# Designing a minibinder against a mechanosensitive ion channel protein

The target is a mechanosensitive ion channel family protein from Enterobacteriaceae.

Target sequence: MRDEPRSVSPGMSTDALNQEILQVSSQLLDKSRQAQQEQERAREIADSLNQLPQQQTDARRQLNEIERRLGTLTGNTPLNQAQNFALQSDSARLKALVDELELAQLSAITVRN

Starting binder sequence: SREERQRRYRALFKALRRRAPGIPEETREELEDVLERLDAGEDVSSRTALMVAFLAVIRSAQARRRAILRRIA

Computed backbone of the complex, before any changes:
């Protein structure tokens, strides 16, 4: 006896099929959003990687200049001591920046597998 | 092998957490999420692991670079 067209077949009801279609549609939408996010991340990474060699060269040049200026500060005057402290602080910051740029290179090597 | 690759990702993400203390908190949370998935034995895709790692390093380096430029400018 077919009482209502709402419910069909003993294998899968119309409601169950509709729920499965909605579930698949939601999964496809989520995968599309994930793909867009990956494309945006890839573009940001590519732009940054194009800038990293210049940023690394600039940071090393600035570090070399600071080290040269530290080498020219002689004597124990208060002016030289103040300049020495400021240059050492800048040198420490630049060394940390160079280290972080090297971590980016290590990450690229890890991913080439 | 997959097991060797996942072990390298775990070591890489631990090193990133240790060596980039200036990263924004939101980026640190992304690193911790990847580490939790690796600890749970989940297979984190290489593409996702790379993107999260690179963004963490890049954002930390850019924040540090901006701070240095403000000081010496």
């Amino acid at each position: 006896m077919r009482d209502e067209p709402r419910s069909v077949s003993p294998g899968m009801s119309t409601d169950a099929l509709n729920q499965e279609i909605l579930q698949v549609s939601s999964q496809l939408l989520d995968k599309s959003r994930q793909a867009q996010q990956e494309q945006e991340r890839a573009r940001e990474i590519a732009d940054s990687l194009n800038q990293l060699p210049q940023q690394q060269t600039d940071a090393r040049r600035q570090l070399n200049e600071i080290e040269r200026r530290l080498g020219t500060l002689t004597g124990n005057t208060p002016l030289n001591q103040a300049q020495n402290f400021a240059l050492q602080s800048d040198s420490a910051r630049l060394k940390a920046l160079v280290d972080e740029l090297e971590l980016a290179q290590l990450s690229a090597i890890t991913v080439r597998n | 092998s997959r097991e060797e690759r996942q072990r390298r990702y775990r070591a890489l993400f631990k090193a990133l957490r240790r060596r980039a203390p200036g990263i924004p908190e939101e980026t640190r949370e992304e690193l911790e999420d990847v580490l939790e998935r690796l600890d749970a034995g989940e297979d984190v895709s290489s593409r996702t692991a790379l993107m999260v790692a690179f963004l963490a390093v890049i954002r930390s380096a850019q924040a540090r670079r901006r701070a240095i430029l403000r000081r010496i400018a």

Nothing here was measured at the bench; all structures and effects on binding are computed predictions.

## The third helix and its surroundings

Step 1. Do G22S and R71F together cost us anything in binding to the target?

Prediction: No, the design gains binding. Binder position 22, in a loop, has no lasting target contact before or after. Binder Arg71 forms a salt bridge with target Asp90 but lies against the like-charged target Arg93, while Phe71 only grazes both. Relief of that repulsion may help, though neither substitution is tested alone. Binder Phe54 also trades target Ile45 and Ala108 for Thr110. Both substitutions enter the baseline, the best design so far, against which the next step is judged.

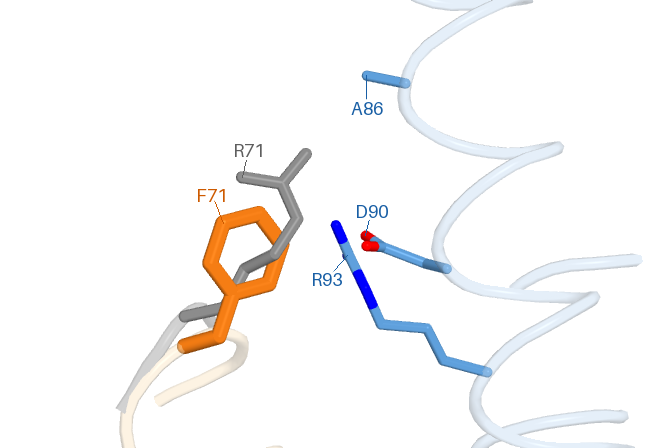
R71F beside target Asp90 and Arg93, with the old side chain gray, the new one orange and target residues blue. Throughout, dashed lines are the polar contacts of just the one model drawn; some don't hold up in repeat predictions, and the text doesn't count them.

Step 2. In short, what is the expected effect of R65Q on binding?

Prediction: It is expected to diminish binding greatly. Binder Arg65 rests against target Gln55 and Leu97, and with glutamine the binder cannot be placed reliably. The shorter, neutral side chain may fail to cover that surface as arginine's long stem does. We keep Arg65.

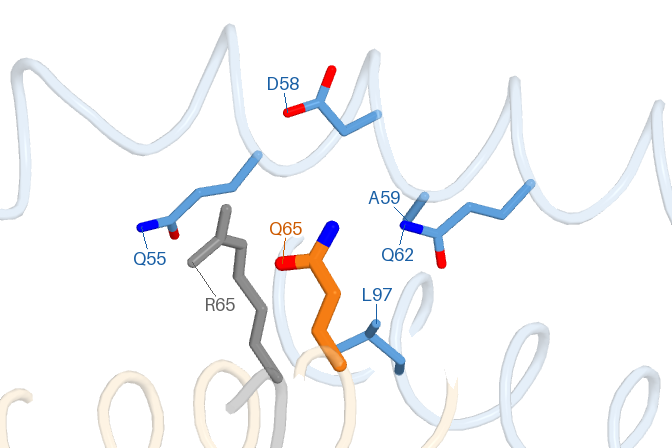
R65Q with target residues including Gln55, Asp58 and Leu97.

Step 3. Is binding lower or higher after R19V and R59Y?

Prediction: Much lower. In the baseline, binder Arg19 on the first helix brushes target Glu100 and Leu103, and binder Arg59 forms a salt bridge with target Glu44. The variant has no dependable bound arrangement. Removing positive charge near these glutamates is a plausible cause, but we cannot divide the blame. Neither substitution is kept.

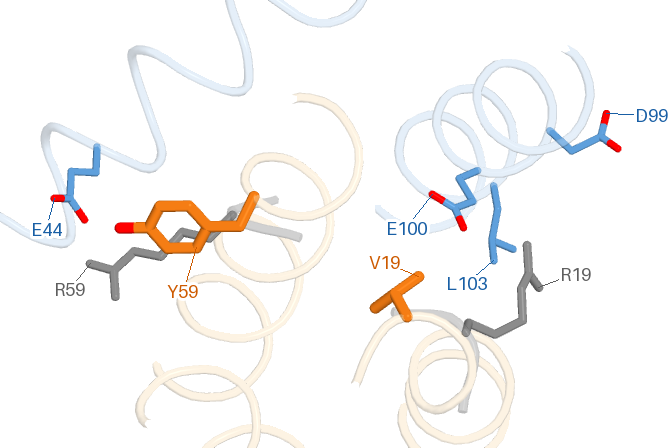
R19V and R59Y with target Glu44, Asp99, Glu100 and Leu103.

Step 4. If the binder carried V57N, would its binding get stronger?

Prediction: No, it would weaken sharply. Binder Val57 sits against target Leu103 and Ala104, and asparagine leaves the docking uncertain. Burying an amide against nonpolar side chains probably strips it of water without supplying new hydrogen bonds. The baseline stands.

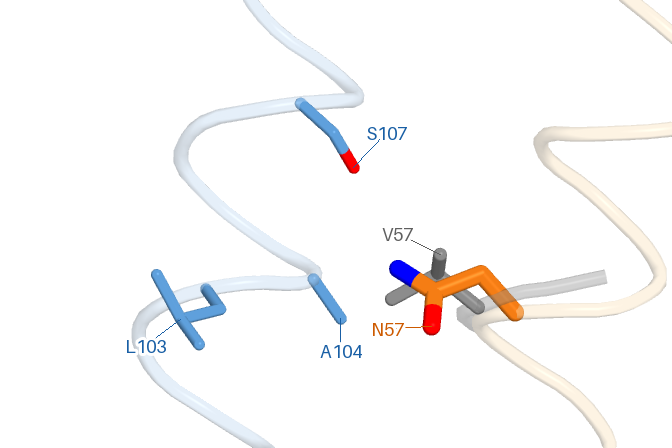
V57N facing target Leu103, Ala104 and Ser107.

Step 5. If F54W went into the binder, would the complex be more or less stable?

Prediction: Less stable. Binder Phe54 contacts target Ser107, Thr110 and Val111. Trp54 instead meets target Ile45, Leu49 and Ala108 and hydrogen-bonds to the Ala104 backbone. However, binder Ile58 loses target Ala104, binder Ala61 loses target Leu101, and binder Val52 loses target Arg41. The larger ring seems to find room at the expense of packing along the helix, and it is not kept.

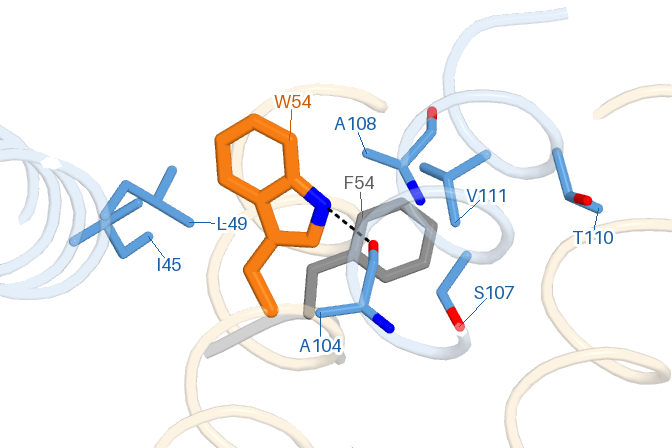
F54W among target Ile45, Leu49, Ala104, Ser107, Ala108, Thr110 and Val111.

Step 6. Should we expect A20V and T48I to boost binding?

Prediction: No, expect a steep decline. Binder Ala20, in a loop, only skims target Glu100, as binder Thr48 does target Glu38 and Arg41. Such light contacts do not explain why the variant yields no trustworthy complex, or which substitution matters. Both are dropped.

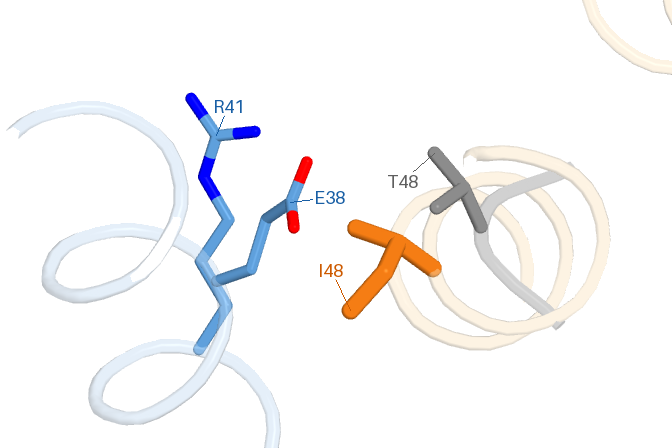
T48I near target Glu38 and Arg41.

Step 7. Do L50V and R59S cost us anything in binding?

Prediction: Yes, a great deal, and the binder's position becomes uncertain. In the baseline, binder Leu50 just reaches target Val111, while binder Arg59 pairs with target Glu44. Valine has less reach and suits a helix less well, and serine cannot form a salt bridge. Either could be responsible, and we keep neither.

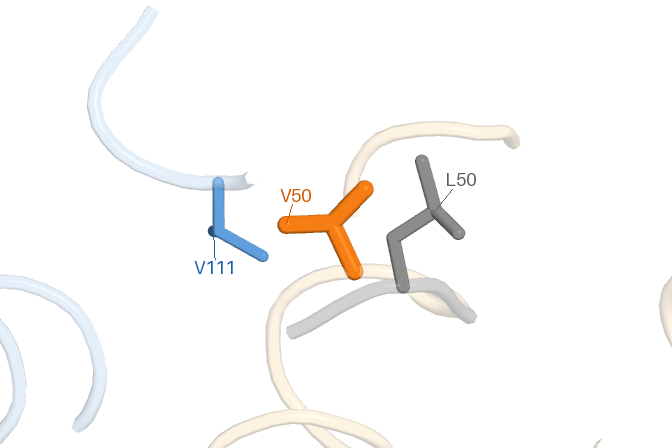
L50V near target Val111, with the variant overlaid on the earlier design's pose.

## The first helix and the start of the third

Step 8. Briefly, what effect should R19D have on binding?

Prediction: It is expected to diminish binding. Binder Arg19 lightly touches target Glu100 and Leu103, whereas Asp19 holds no consistent contact. A short, negative side chain is probably a poor neighbour for both a glutamate and a leucine. Arg19 stays.

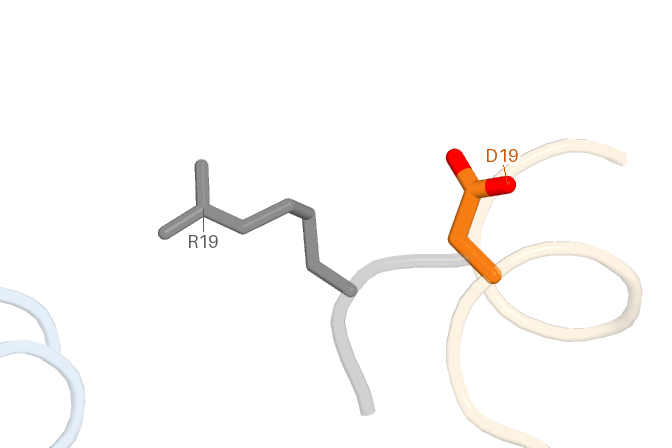
R19D, with the old binder overlaid on the new pose and no target residue near enough to draw.

Step 9. After L16K and M51D, is binding lower or higher?

Prediction: Far lower, with no convincing bound structure. Binder Leu16 grazes target Leu103, and binder Met51 lies across target Glu38, Arg41, Ala42, Ile45 and Val111. Each substitution brings a charge toward nonpolar surface, a likely penalty, although their effects cannot be separated. The baseline is unchanged.

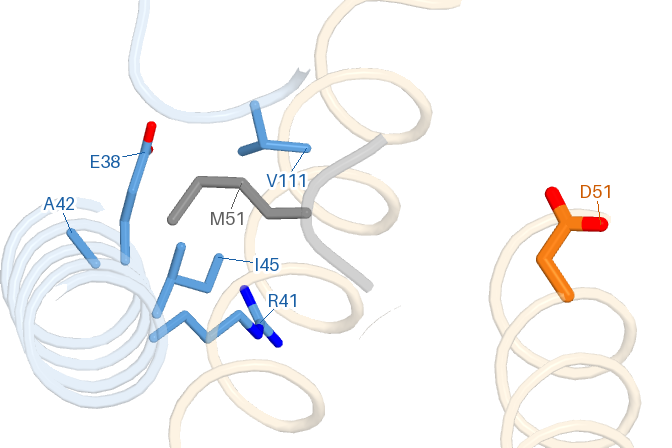
M51D overlaid on the earlier design's pose, with target Glu38, Arg41, Ala42, Ile45 and Val111.

Step 10. If the binder carried L50F, would it bind more strongly?

Prediction: Yes, binding would get stronger. Where binder Leu50 hardly reaches target Val111, Phe50 settles against target Ile45, Ala108 and Val111. The first helix also engages: binder Arg8 hydrogen-bonds to the backbone of target Asn113, binder Tyr9 meets target Val111, and binder Leu12 meets target Ser107. Binder Met51 gives up target Glu38 and Ala42, and binder Val52 leaves target Arg41. The ring appears to fill a hydrophobic patch that leucine leaves open. L50F joins the baseline.

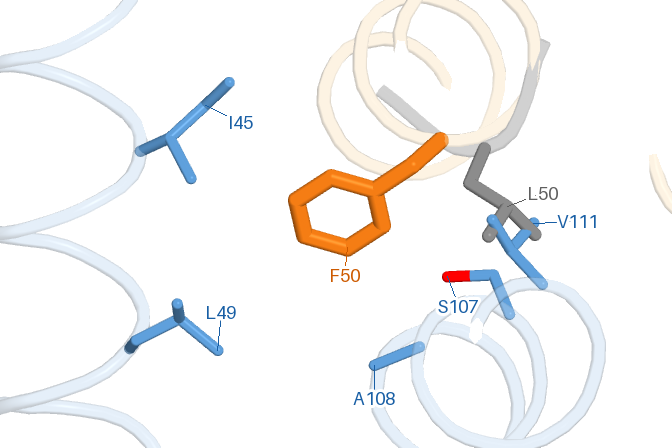
L50F with target Ile45, Ala108 and Val111, the old binder overlaid on the new pose.

Step 11. With A53K in the binder, would the complex be more or less stable?

Prediction: Much less stable. Binder Ala53 makes only slight contact with target Ser107, and the lysine variant cannot be docked with any certainty. Light contact need not mean spare room, and a long, charged side chain may crowd this spot. We retain alanine.

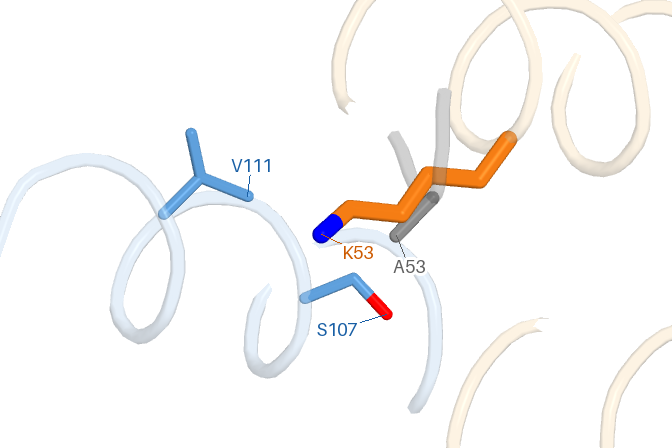
A53K beside target Ser107 and Val111.

Step 12. Should we expect R19K to boost binding?

Prediction: No, expect essentially no change. Binder Arg19 now rests on target Leu103, and Lys19 brushes target Glu100 and Leu103. Set beside the aspartate result, this suggests that positive charge or length matters more here than exact packing. The baseline keeps arginine.

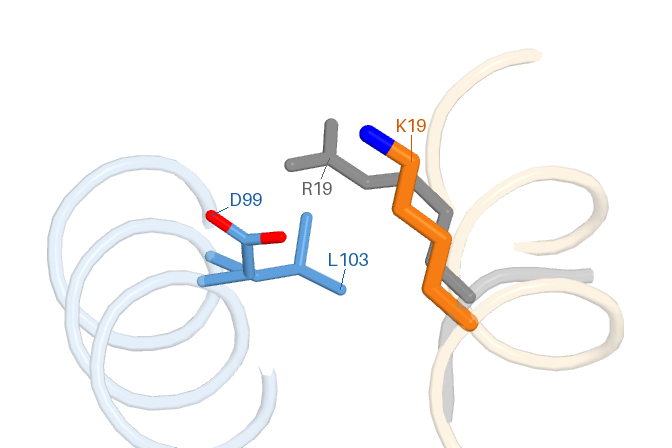
R19K near target Asp99 and Leu103.

## From the middle of the third helix to the tail

Step 13. Does R59K cost us anything in binding?

Prediction: Yes, much binding is lost. Binder Arg59 forms its salt bridge with target Glu44 despite the nearby positive charge of target Arg41, while Lys59 scarcely reaches that glutamate. The swap tolerated at position 19 fails here, perhaps because the bridge needs arginine's longer reach and broad guanidinium group. Arg59 stays.

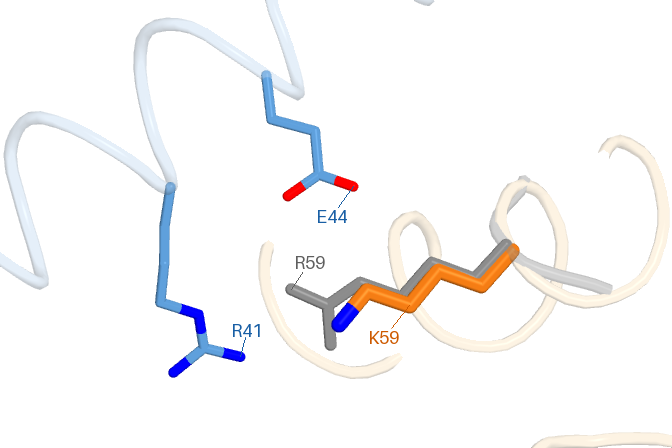
R59K with target Arg41 and Glu44.

Step 14. What is the expected effect of F54E?

Prediction: It is expected to diminish binding. In the current baseline, binder Phe54 nestles among target Ile45, Ser48, Leu49 and Ala104. Glu54 contacts target Ile45 and Ala108 and hydrogen-bonds to the latter's backbone. Some contacts form elsewhere, but those that binder Arg8, Tyr9 and Leu12 gained with L50F disappear. A carboxylate probably cannot replace a ring on this largely nonpolar surface, so we keep Phe54.

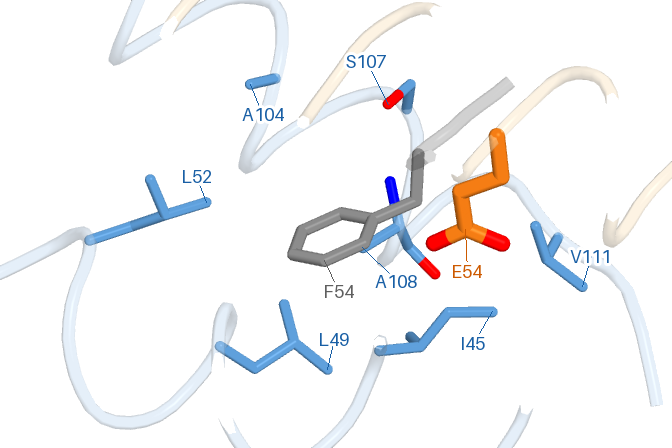
F54E among target residues including Ile45, Leu49, Ala104 and Ala108.

Step 15. Is binding lower or higher after R64W?

Prediction: Much lower. Binder Arg64 runs along target Ala96 and Leu97 and forms a salt bridge with target Glu100. With tryptophan, no reliable complex emerges. The bulky, neutral ring presumably cannot match a flexible stem that ends in a positive charge. Arg64 remains.

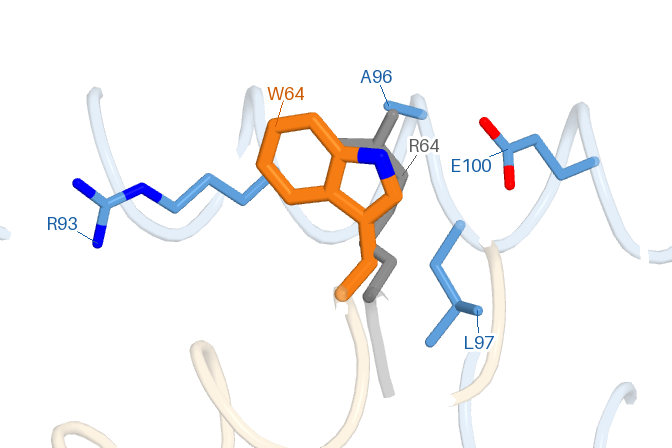
R64W facing target Arg93, Ala96, Leu97 and Glu100.

Step 16. If the binder carried V57A, would its binding get stronger?

Prediction: Yes, much stronger. Binder Val57 presses on target Glu100, Leu103 and Ala104, and Ala57 keeps Leu103 and Ala104. Elsewhere, binder Tyr9 gains target Thr110, binder Leu12 gains target Leu106, and binder Ile58 gains target Ala104. A smaller side chain may let the helices seat more closely, which also fits the poor result with the larger, polar asparagine. V57A enters the baseline.

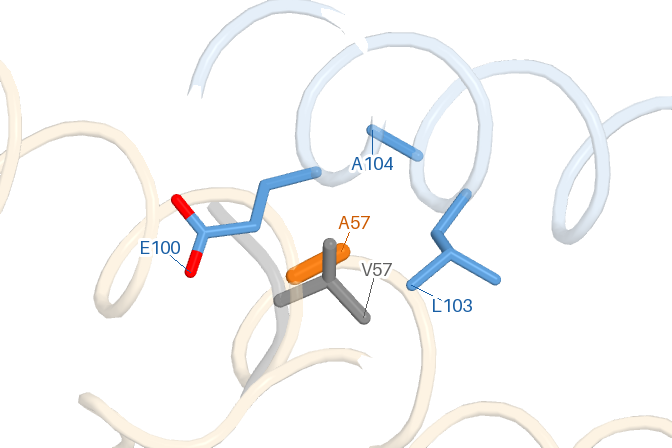
V57A against target Glu100, Leu103 and Ala104.

Step 17. If L16V and I58E went in, would the complex be more or less stable?

Prediction: Far less stable, with the binding mode left unresolved. Binder Leu16 leans on target Leu103, and binder Ile58 on target Ser48 and Ala104. Burying a glutamate between the target's helices could be costly, but the shorter valine may contribute too. Neither is kept.

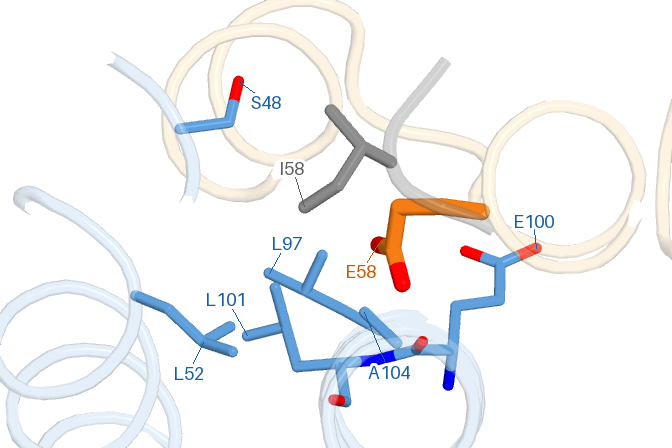
I58E overlaid on the earlier design's pose, with target residues including Ser48, Glu100 and Ala104.

Step 18. Should we expect I72M to boost binding?

Prediction: No, expect about the same. Binder Ile72, in the terminal loop, touches target Asp90, and Met72 adds target Leu94. An extra contact at this presumably mobile edge seems to be worth little, and the baseline keeps isoleucine.

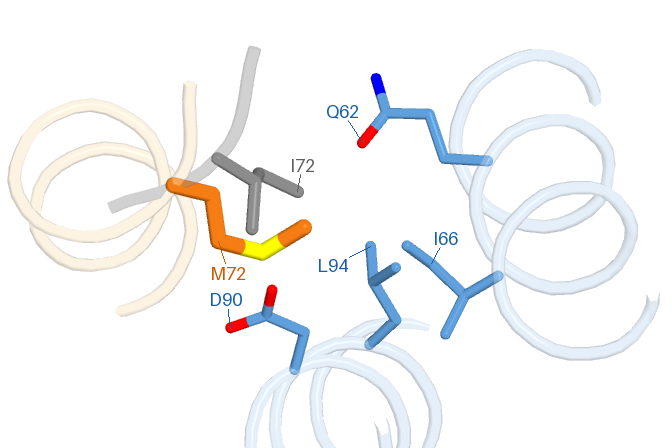
I72M near target Gln62, Ile66, Asp90 and Leu94.

## The whole interface

The best design overall comes from step 16 and carries G22S, L50F, V57A and R71F. It is predicted to bind far better than the start, and its interface is modelled with confidence.

Final binder sequence: SREERQRRYRALFKALRRRAPSIPEETREELEDVLERLDAGEDVSSRTAFMVAFLAAIRSAQARRRAILRFIA

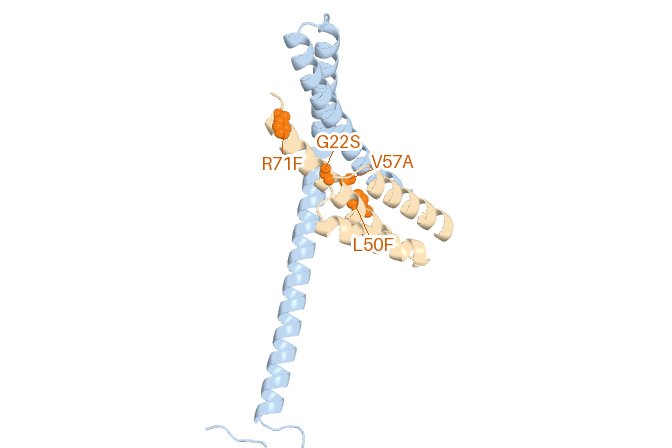
The final complex, with the target pale blue, the binder pale orange and side chains that differ from the start as orange spheres.

What, then, does this target want? The predictions favor a nonpolar core on the binder's third helix: phenylalanines at 50 and 54 over target Ile45 and Leu49, a small alanine at 57 against target Leu103 and Ala104, and binder Ile58 alongside. Arg8, Tyr9 and Leu12 on the binder's first helix extend the interface along the target's C-terminal stretch.

Around that core, they favor binder Arg59 for target Glu44, binder Arg64 for target Glu100 and binder Arg65 over target Leu97. Binder position 19 accepts arginine or lysine, and 72 accepts isoleucine or methionine.

They argue against tryptophan or glutamate at binder position 54, asparagine at 57, lysine at 53, aspartate at 19, and even the conservative lysine at 59. Charges at 16, 51 and 58 also look risky, though each is tested only together with another substitution.